# Side-chain replacements at a nanobody interface with a 4VR domain protein

This site on a gammaproteobacterial 4-vinyl reductase (4VR) domain-containing protein posed a mixed chemical problem: it presented exposed hydrophobic side chains, a positively charged loop and a strand edge with available backbone hydrogen bonds. All structures and binding effects described here were computed rather than measured.

Target sequence: MPKKASDIFNETNYVFGSKGDFKDAFPEIQEMSINVTELESLIWMKEQAAHYLTVDYPGGEYIDCTNPSCDGGGFSMGNILRGAVNGKEEEIEKSITCQGAETSGRRCMHAFKVNGSIKYRA

Starting nanobody: QVQLVESGGGSVQAGGSLRLSCAASGQTSSTLLSGWFRQAPGKEREGVAALDWDYGDTYYADSVKGRFTVSLDNAKNTVYLQMNSLKPEDTALYYCAAFGFEREDGQRVLEKIYWGQGTQVTVSA

Structure prediction before any mutation:
Amino acid sequence: MPKKASDIFNETNYVFGSKGDFKDAFPEIQEMSINVTELESLIWMKEQAAHYLTVDYPGGEYIDCTNPSCDGGGFSMGNILRGAVNGKEEEIEKSITCQGAETSGRRCMHAFKVNGSIKYRA
Amino acid sequence: QVQLVESGGGSVQAGGSLRLSCAASGQTSSTLLSGWFRQAPGKEREGVAALDWDYGDTYYADSVKGRFTVSLDNAKNTVYLQMNSLKPEDTALYYCAAFGFEREDGQRVLEKIYWGQGTQVTVSA
Repeated sequence: MPKKASDIFNETNYVFGSKGDFKDAFPEIQEMSINVTELESLIWMKEQAAHYLTVDYPGGEYIDCTNPSCDGGGFSMGNILRGAVNGKEEEIEKSITCQGAETSGRRCMHAFKVNGSIKYRA
Repeated sequence: QVQLVESGGGSVQAGGSLRLSCAASGQTSSTLLSGWFRQAPGKEREGVAALDWDYGDTYYADSVKGRFTVSLDNAKNTVYLQMNSLKPEDTALYYCAAFGFEREDGQRVLEKIYWGQGTQVTVSA
């Protein structure tokens, strides 16, 4: 079976919920409400999966894609949050393409829409 | 910035063929994905075909598979949509689109979708 982003990068460093609380990794974030929608492609926009992230249920550094043929598939949610914190962004709206490739050699066309809000501590 | 100019639309009888062109100009190095979309009266815009510039892979909606072919002329920065065996239900305003990406911390983030003005395709019974 192809490995996913979380398999490659998350074994020892779960930013959101393994060896440290999310609050330790992102002390600036008081609350968040983030929808992550995985799409078959940016062209057809067919939903493949959905995730809802809060400070109590933040997931891990990476979100894997659901394409069964994709090796290394997914994207870094942690990088999205670090960018938002650095810019004090209260609203997030981004579309990211899957970082993996299919075992056939084709590009994985799955994409992720990340939409939500962050409330920062004063 | 990227400008897209479509051409090749028109009227044709069912069973006929048309070739649409989408000429791209400007800063096209970050537009790694192109697509054709269409919108018929009273319907939502739908994806028809797509082309990955790097890998050359092509993708088609089920309703056009086997009848439509997307291709690229890299020298002219032009994407084509060859439409064969046209049916009245193919009648629509056809748009090309280019998807511009930027790298943010090693990830390809969609920055902008560039749209053409649209070209009308009308297929009479």

Residues are numbered sequentially along each chain, without an antibody numbering scheme. Initially, the binder's framework met target Ile43 and Trp44, CDR2 faced target Arg106 and Arg107, and CDR3 paired with the target strand at Ser95 and Thr97. Each candidate was made from, and compared with, the best design so far, termed the baseline.

## The hydrophobic loop, arginine pair and strand edge

G35L added a side chain at binder Gly35, which only grazed target Ile43. Scoring placed its predicted binding far below the baseline. Leu35 rested against target Ile43, but binder Phe99 lost that contact, and binder Gly47 lost its backbone hydrogen bond to target Trp44. The added bulk probably crowded these neighbours.

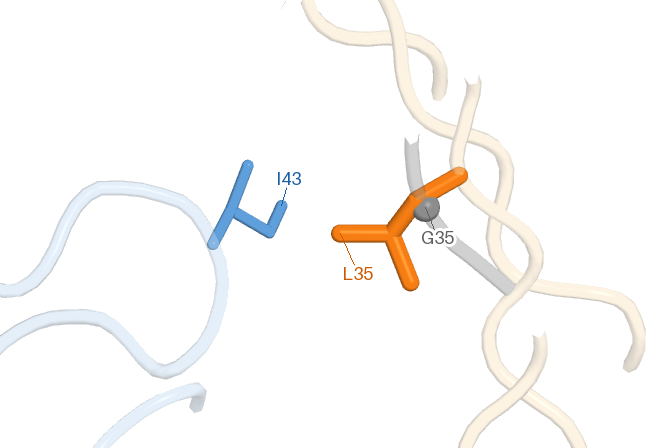
G35L beside target Ile43, with the old residue in gray, the new one in orange and the target in blue. Throughout, dashed lines are the polar contacts of just the one model drawn; a bond that most other predictions lack is treated as absent in the text.

F101W enlarged a CDR3 ring that lay against target Leu42 and Thr97. Predicted binding was greatly reduced. Trp101 held no persistent target contact, suggesting that the indole did not fit where the phenyl ring had sat.

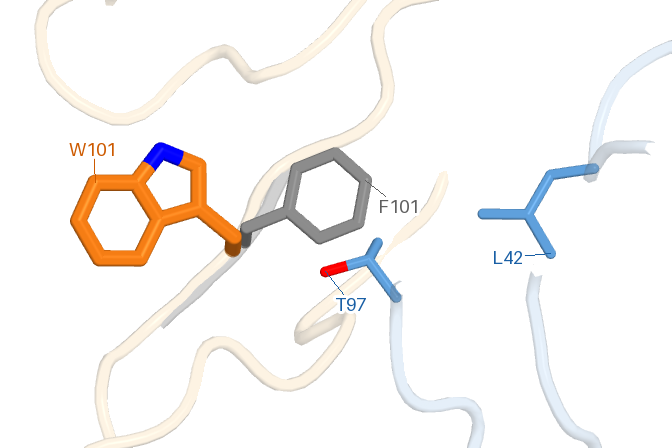
F101W with target Leu42 and Thr97.

D54R+D57N replaced two CDR2 aspartates that formed salt bridges with target Arg107 and Arg106, respectively. The pair left the nanobody a much weaker predicted binder. No reliable bound arrangement emerged, but removing two negative charges and adding a positive one plausibly opposed association with the arginines.

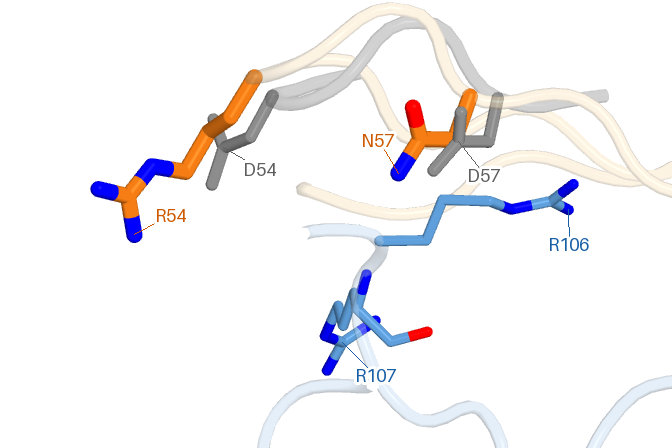
D54R+D57N with target Arg106 and Arg107.

L110F altered a CDR3 leucine that contacted target Ser95 and shared a backbone hydrogen bond with it. Once it was made, the modelled interaction was severely undermined. Phe110 kept both interactions and also reached target Leu42, so the contacts did not explain the decline.

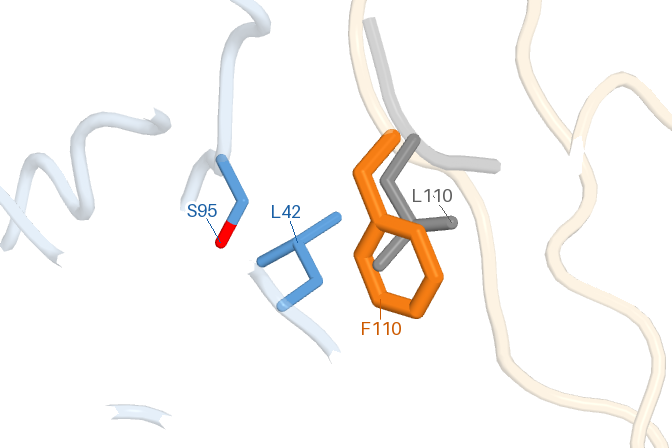
L110F with target Leu42 and Ser95.

Y55R replaced a CDR2 tyrosine lying against target Arg107. Scoring put the candidate's predicted binding above the baseline, and it was carried forward. Arg55 retained the packing and added a hydrogen bond to the backbone of target Gly105, which may have outweighed repulsion between the neighbouring arginines.

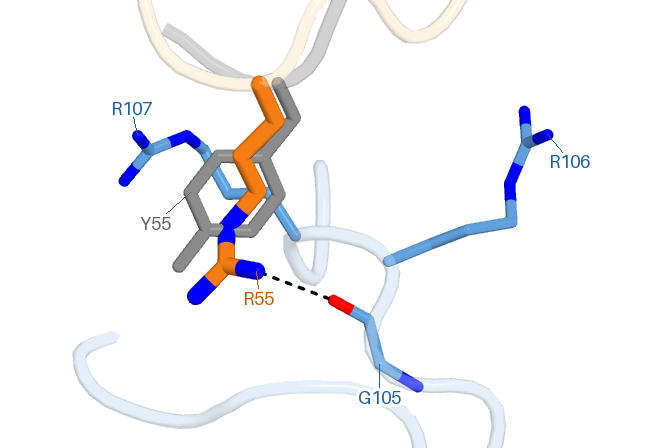
Y55R with target Gly105, Arg106 and Arg107.

## The helix flank and the CDR2 and CDR3 contacts

D57E+E104Y changed binder Asp57, which lay against target Arg106, and binder Glu104, which formed a salt bridge with target Lys94. Predicted binding was reduced. Glu57 kept its packing and hydrogen-bonded to the target Arg107 backbone, while Tyr104 contacted target Ile80 and Gly83 and hydrogen-bonded to the backbone of Gly83 and Ala84. These gains may not have repaid the lost salt bridge.

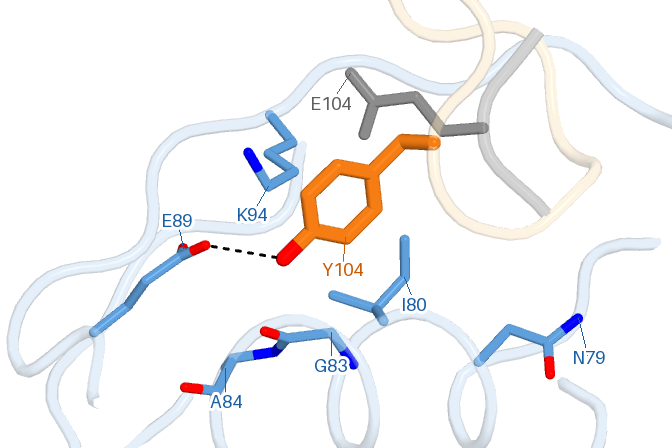
E104Y with target Ile80, Gly83, Ala84 and Lys94.

D105G+Q107D changed two CDR3 residues: Asp105 contacted target Asn79, while Gln107 contacted target Ser76 and Ile96 and hydrogen-bonded to the Ser76 backbone. The replacements left an about equally good predicted binder. Gly105 scarcely reached target Asn79, whereas Asp107 kept the hydrogen bond and lay against target Phe75 and Ile96, possibly offsetting that loss. Neither was retained.

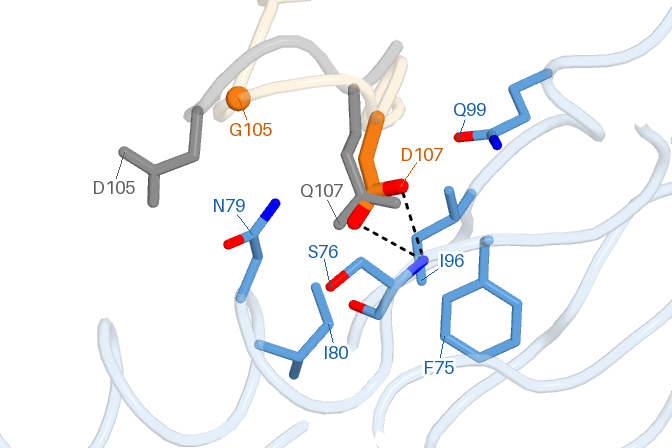
D105G+Q107D with target Phe75, Ser76, Asn79 and Ile96.

A50I+Y59L altered CDR2 at Ala50, which touched target Ile43, and Tyr59, which spanned target Trp44, Arg106 and Met109. With both in place, the modelled interaction was greatly weakened. Ile50 additionally reached target Met109, but Leu59 lost target Arg106, and the hydrogen bond from binder Gly47 disappeared. The branched side chains probably matched this surface less well than a methyl group and a flat ring.

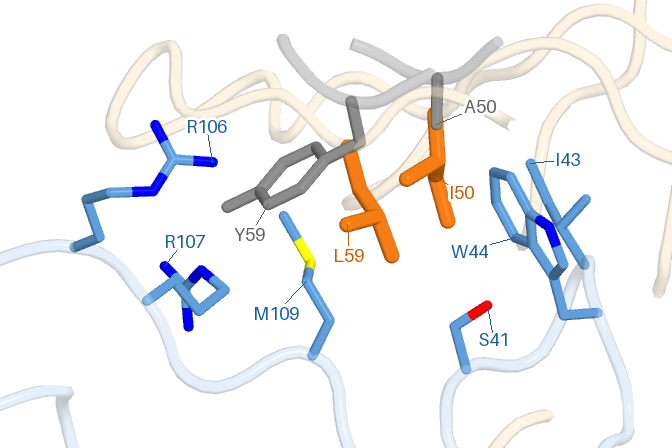
A50I+Y59L with target Ile43, Trp44, Arg106 and Met109.

F99Y+Q107N added a hydroxyl to binder Phe99, which contacted target Leu42 and Ile43, and shortened binder Gln107 beside target Ser76 and Ile96. The prediction placed the pair above the baseline, and both were adopted. Tyr99 kept its packing and hydrogen-bonded to the target Leu42 backbone; Asn107 preserved the earlier contacts and added target Phe75. Either gain could have been responsible.

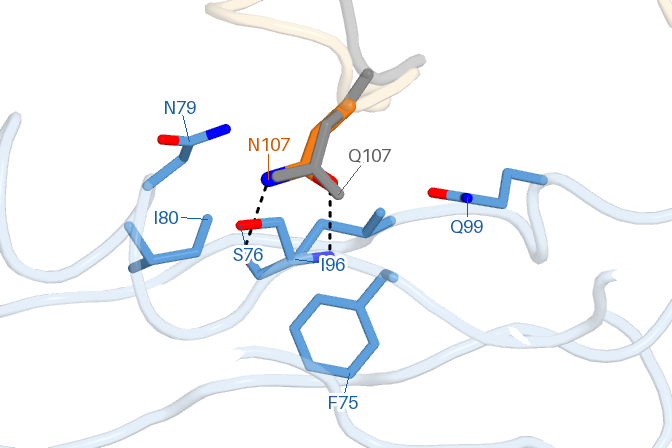
Q107N with target Phe75, Ser76 and Ile96.

D105E+V109A+L110Q changed CDR3 residues that contacted target Asn79, Lys94 and Ser95, respectively. Computed binding fell sharply, and the complex could not be modelled with confidence. Replacing valine and leucine may have destabilized the strand pairing, although no contacts were available to support this.

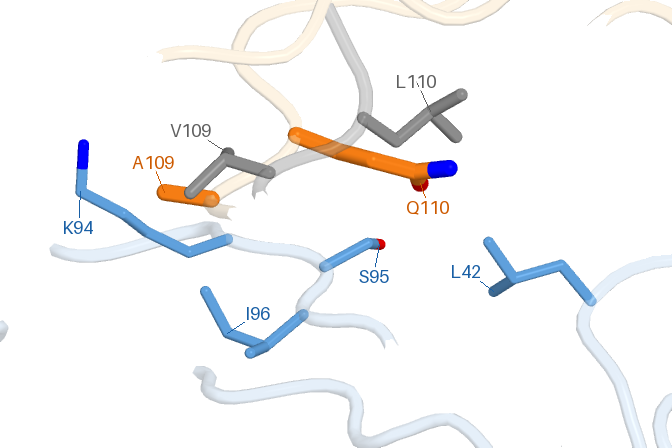
V109A+L110Q with target Leu42, Lys94, Ser95 and Ile96.

## The basic loop and the interface periphery

D54E lengthened the binder carboxylate paired with target Arg107. It left the nanobody a comparable predicted binder, and the baseline stood. Glu54 maintained the salt bridge, suggesting that either chain length could deliver the charge.

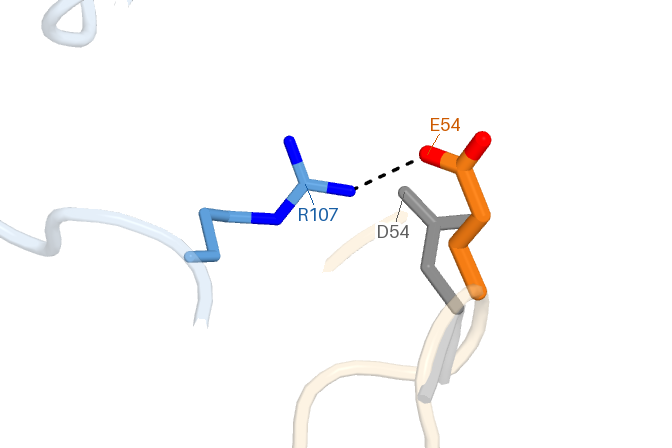
D54E with target Arg107.

T31V+T58A+I113E involved binder Thr31 and Ile113, neither in steady contact with the target, and binder Thr58, whose backbone hydrogen-bonded to target Arg106. Once these were made, the modelled interaction was essentially preserved, and they were not kept. Val31 and Glu113 remained unengaged, and Ala58 retained the bond, as expected for a main-chain interaction.

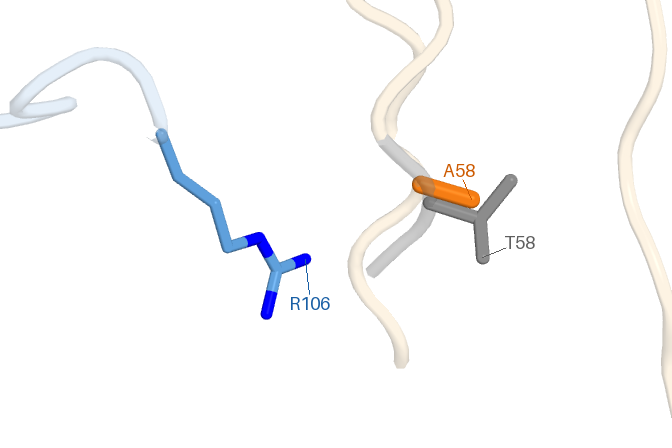
T58A with target Arg106.

K112G+I113E changed two CDR3 residues without lasting target contacts. Scoring placed predicted binding about level with the baseline, which was retained. Neither new residue engaged the target, probably explaining the tolerance. As in the preceding candidate, binder Tyr99 lost its hydrogen bond at little apparent cost.

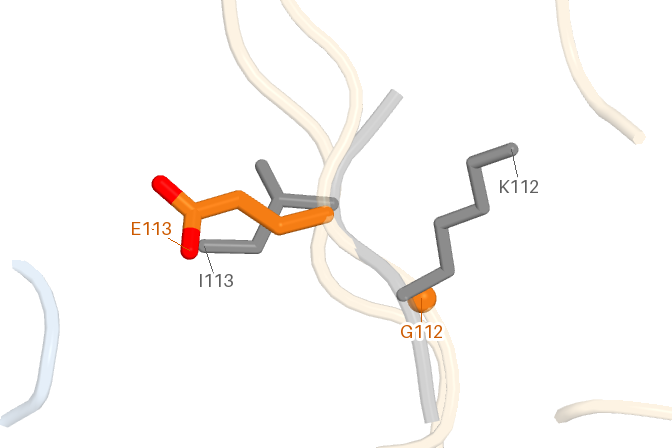
K112G+I113E, with no target residue near enough to be drawn.

## The surface around target Met109

L32F+Y59M replaced binder Leu32, which had no stable contact, and binder Tyr59, which lay across target Trp44, Arg106 and Met109. Predicted binding was strongly reduced. Phe32 reached target Arg107, but Met59 lost target Arg106, and binder Gly47 again lost its hydrogen bond. The resemblance to the Leu59 candidate suggested a role for the tyrosine ring.

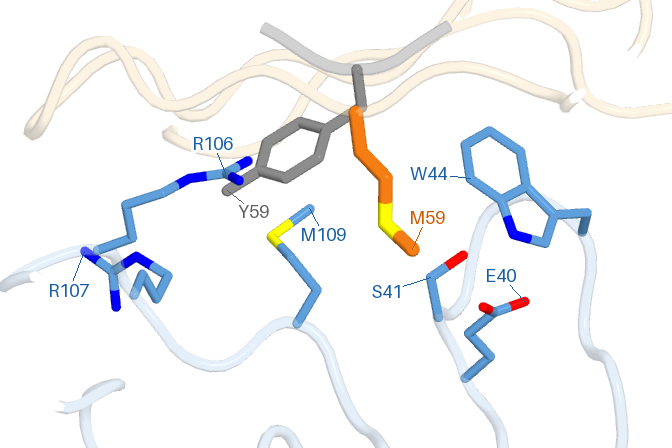
Y59M with target Trp44, Arg106 and Met109.

D52W+W53L+R103L replaced binder Asp52, which formed a salt bridge with target Arg107, along with binder Trp53 and Arg103, which lacked steady contacts. The combination left a stronger predicted binder and became the baseline. Trp52 lay against target Arg107 and Met109, while neither leucine engaged the target. An indole can favourably contact both guanidinium and thioether groups, which may have compensated for the salt bridge, but its contribution was not isolated.

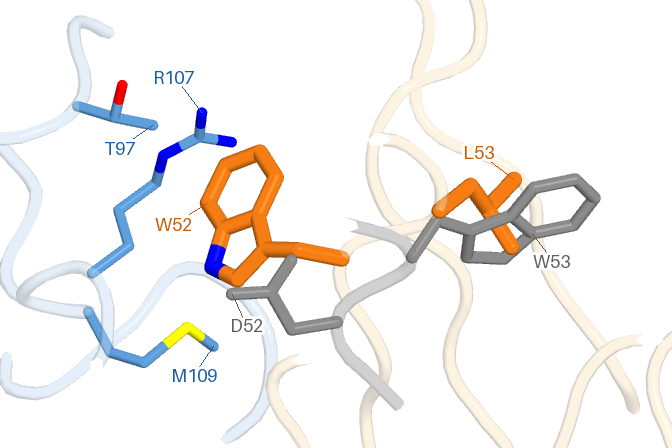
D52W+W53L with target Thr97, Arg107 and Met109.

D57T+Y59S changed two CDR2 residues that contacted target Arg106 and hydrogen-bonded to the target Arg107 backbone; Tyr59 also covered target Trp44 and Met109. Once both were made, the modelled interaction was undermined. Thr57 kept its bond and broadened its packing, but Ser59 retained only target Trp44 and Met109. Binder Gly47, Thr58 and Ala61 also lost contacts, suggesting that the tyrosine had helped seat its surroundings.

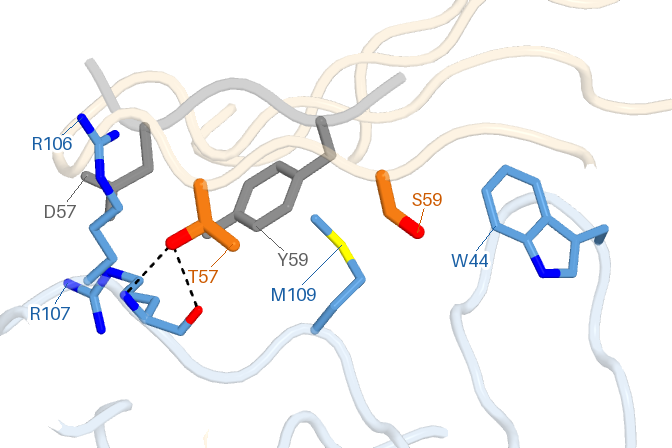
D57T+Y59S with target Trp44, Arg106, Arg107 and Met109.

L33R+Y99W replaced binder Leu33, which touched target Met109, and binder Tyr99, which contacted target Leu42 and Ile43. Scoring put predicted binding far below the baseline. Arg33 only brushed the hydrophobic patch, and Trp99 kept target Ile43 but lost both packing and hydrogen bonding with Leu42. A charge in nonpolar surroundings, an oversized ring or both could have accounted for this.

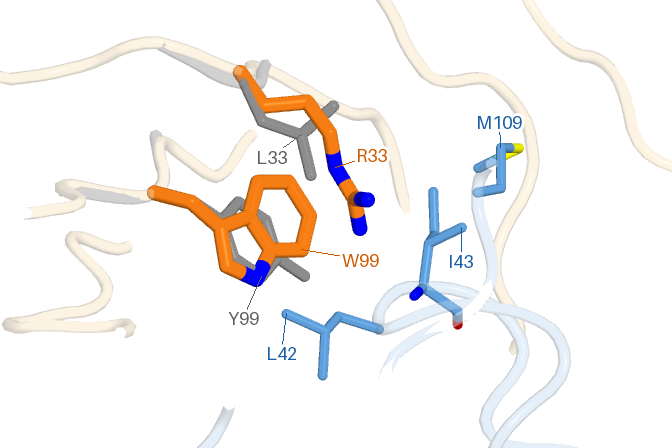
L33R+Y99W with target Leu42, Ile43 and Met109.

## The whole interface

The best design carried D52W+W53L+Y55R+F99Y+R103L+Q107N. Its predicted binding was far better than that of the starting nanobody, and its interface was modelled with confidence.

Final sequence: QVQLVESGGGSVQAGGSLRLSCAASGQTSSTLLSGWFRQAPGKEREGVAALWLDRGDTYYADSVKGRFTVSLDNAKNTVYLQMNSLKPEDTALYYCAAYGFELEDGNRVLEKIYWGQGTQVTVSA

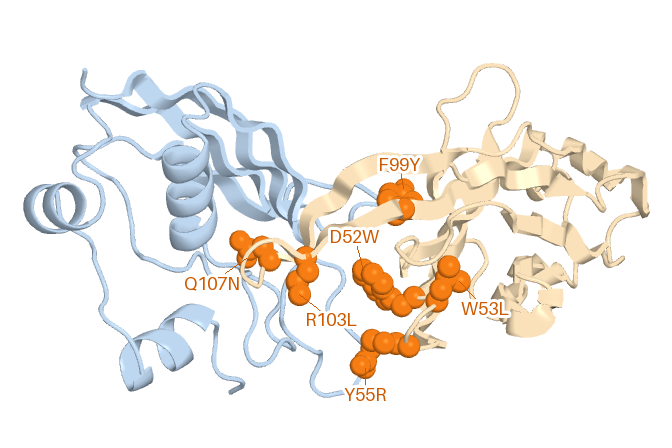
The final complex, with the target in pale blue, the binder in pale orange and the side chains that differ from the start as orange spheres.

Against target Leu42, Ile43, Trp44 and Met109, the predictions favoured closely fitted nonpolar and aromatic binder residues: Leu33, Ala50, Tyr59, Tyr99 and Phe101, with position 35 left as glycine. At the target's arginine loop, they favoured Asp or Glu at binder position 54, Asp57, an Arg55 able to reach the target backbone and, as part of a combined replacement, Trp52. Along the target strand and helix flank, the preferred binder kept an acidic Glu104, a short polar Asn107, and the backbone pairing of Arg108 and Leu110 on either side of Val109.

The predictions disfavoured the bulkier residues tried at binder positions 35, 101 and 110. Combined replacements also argued, less specifically, against removing Tyr59, placing a charge at position 33, or stripping the acids from positions 54 and 57.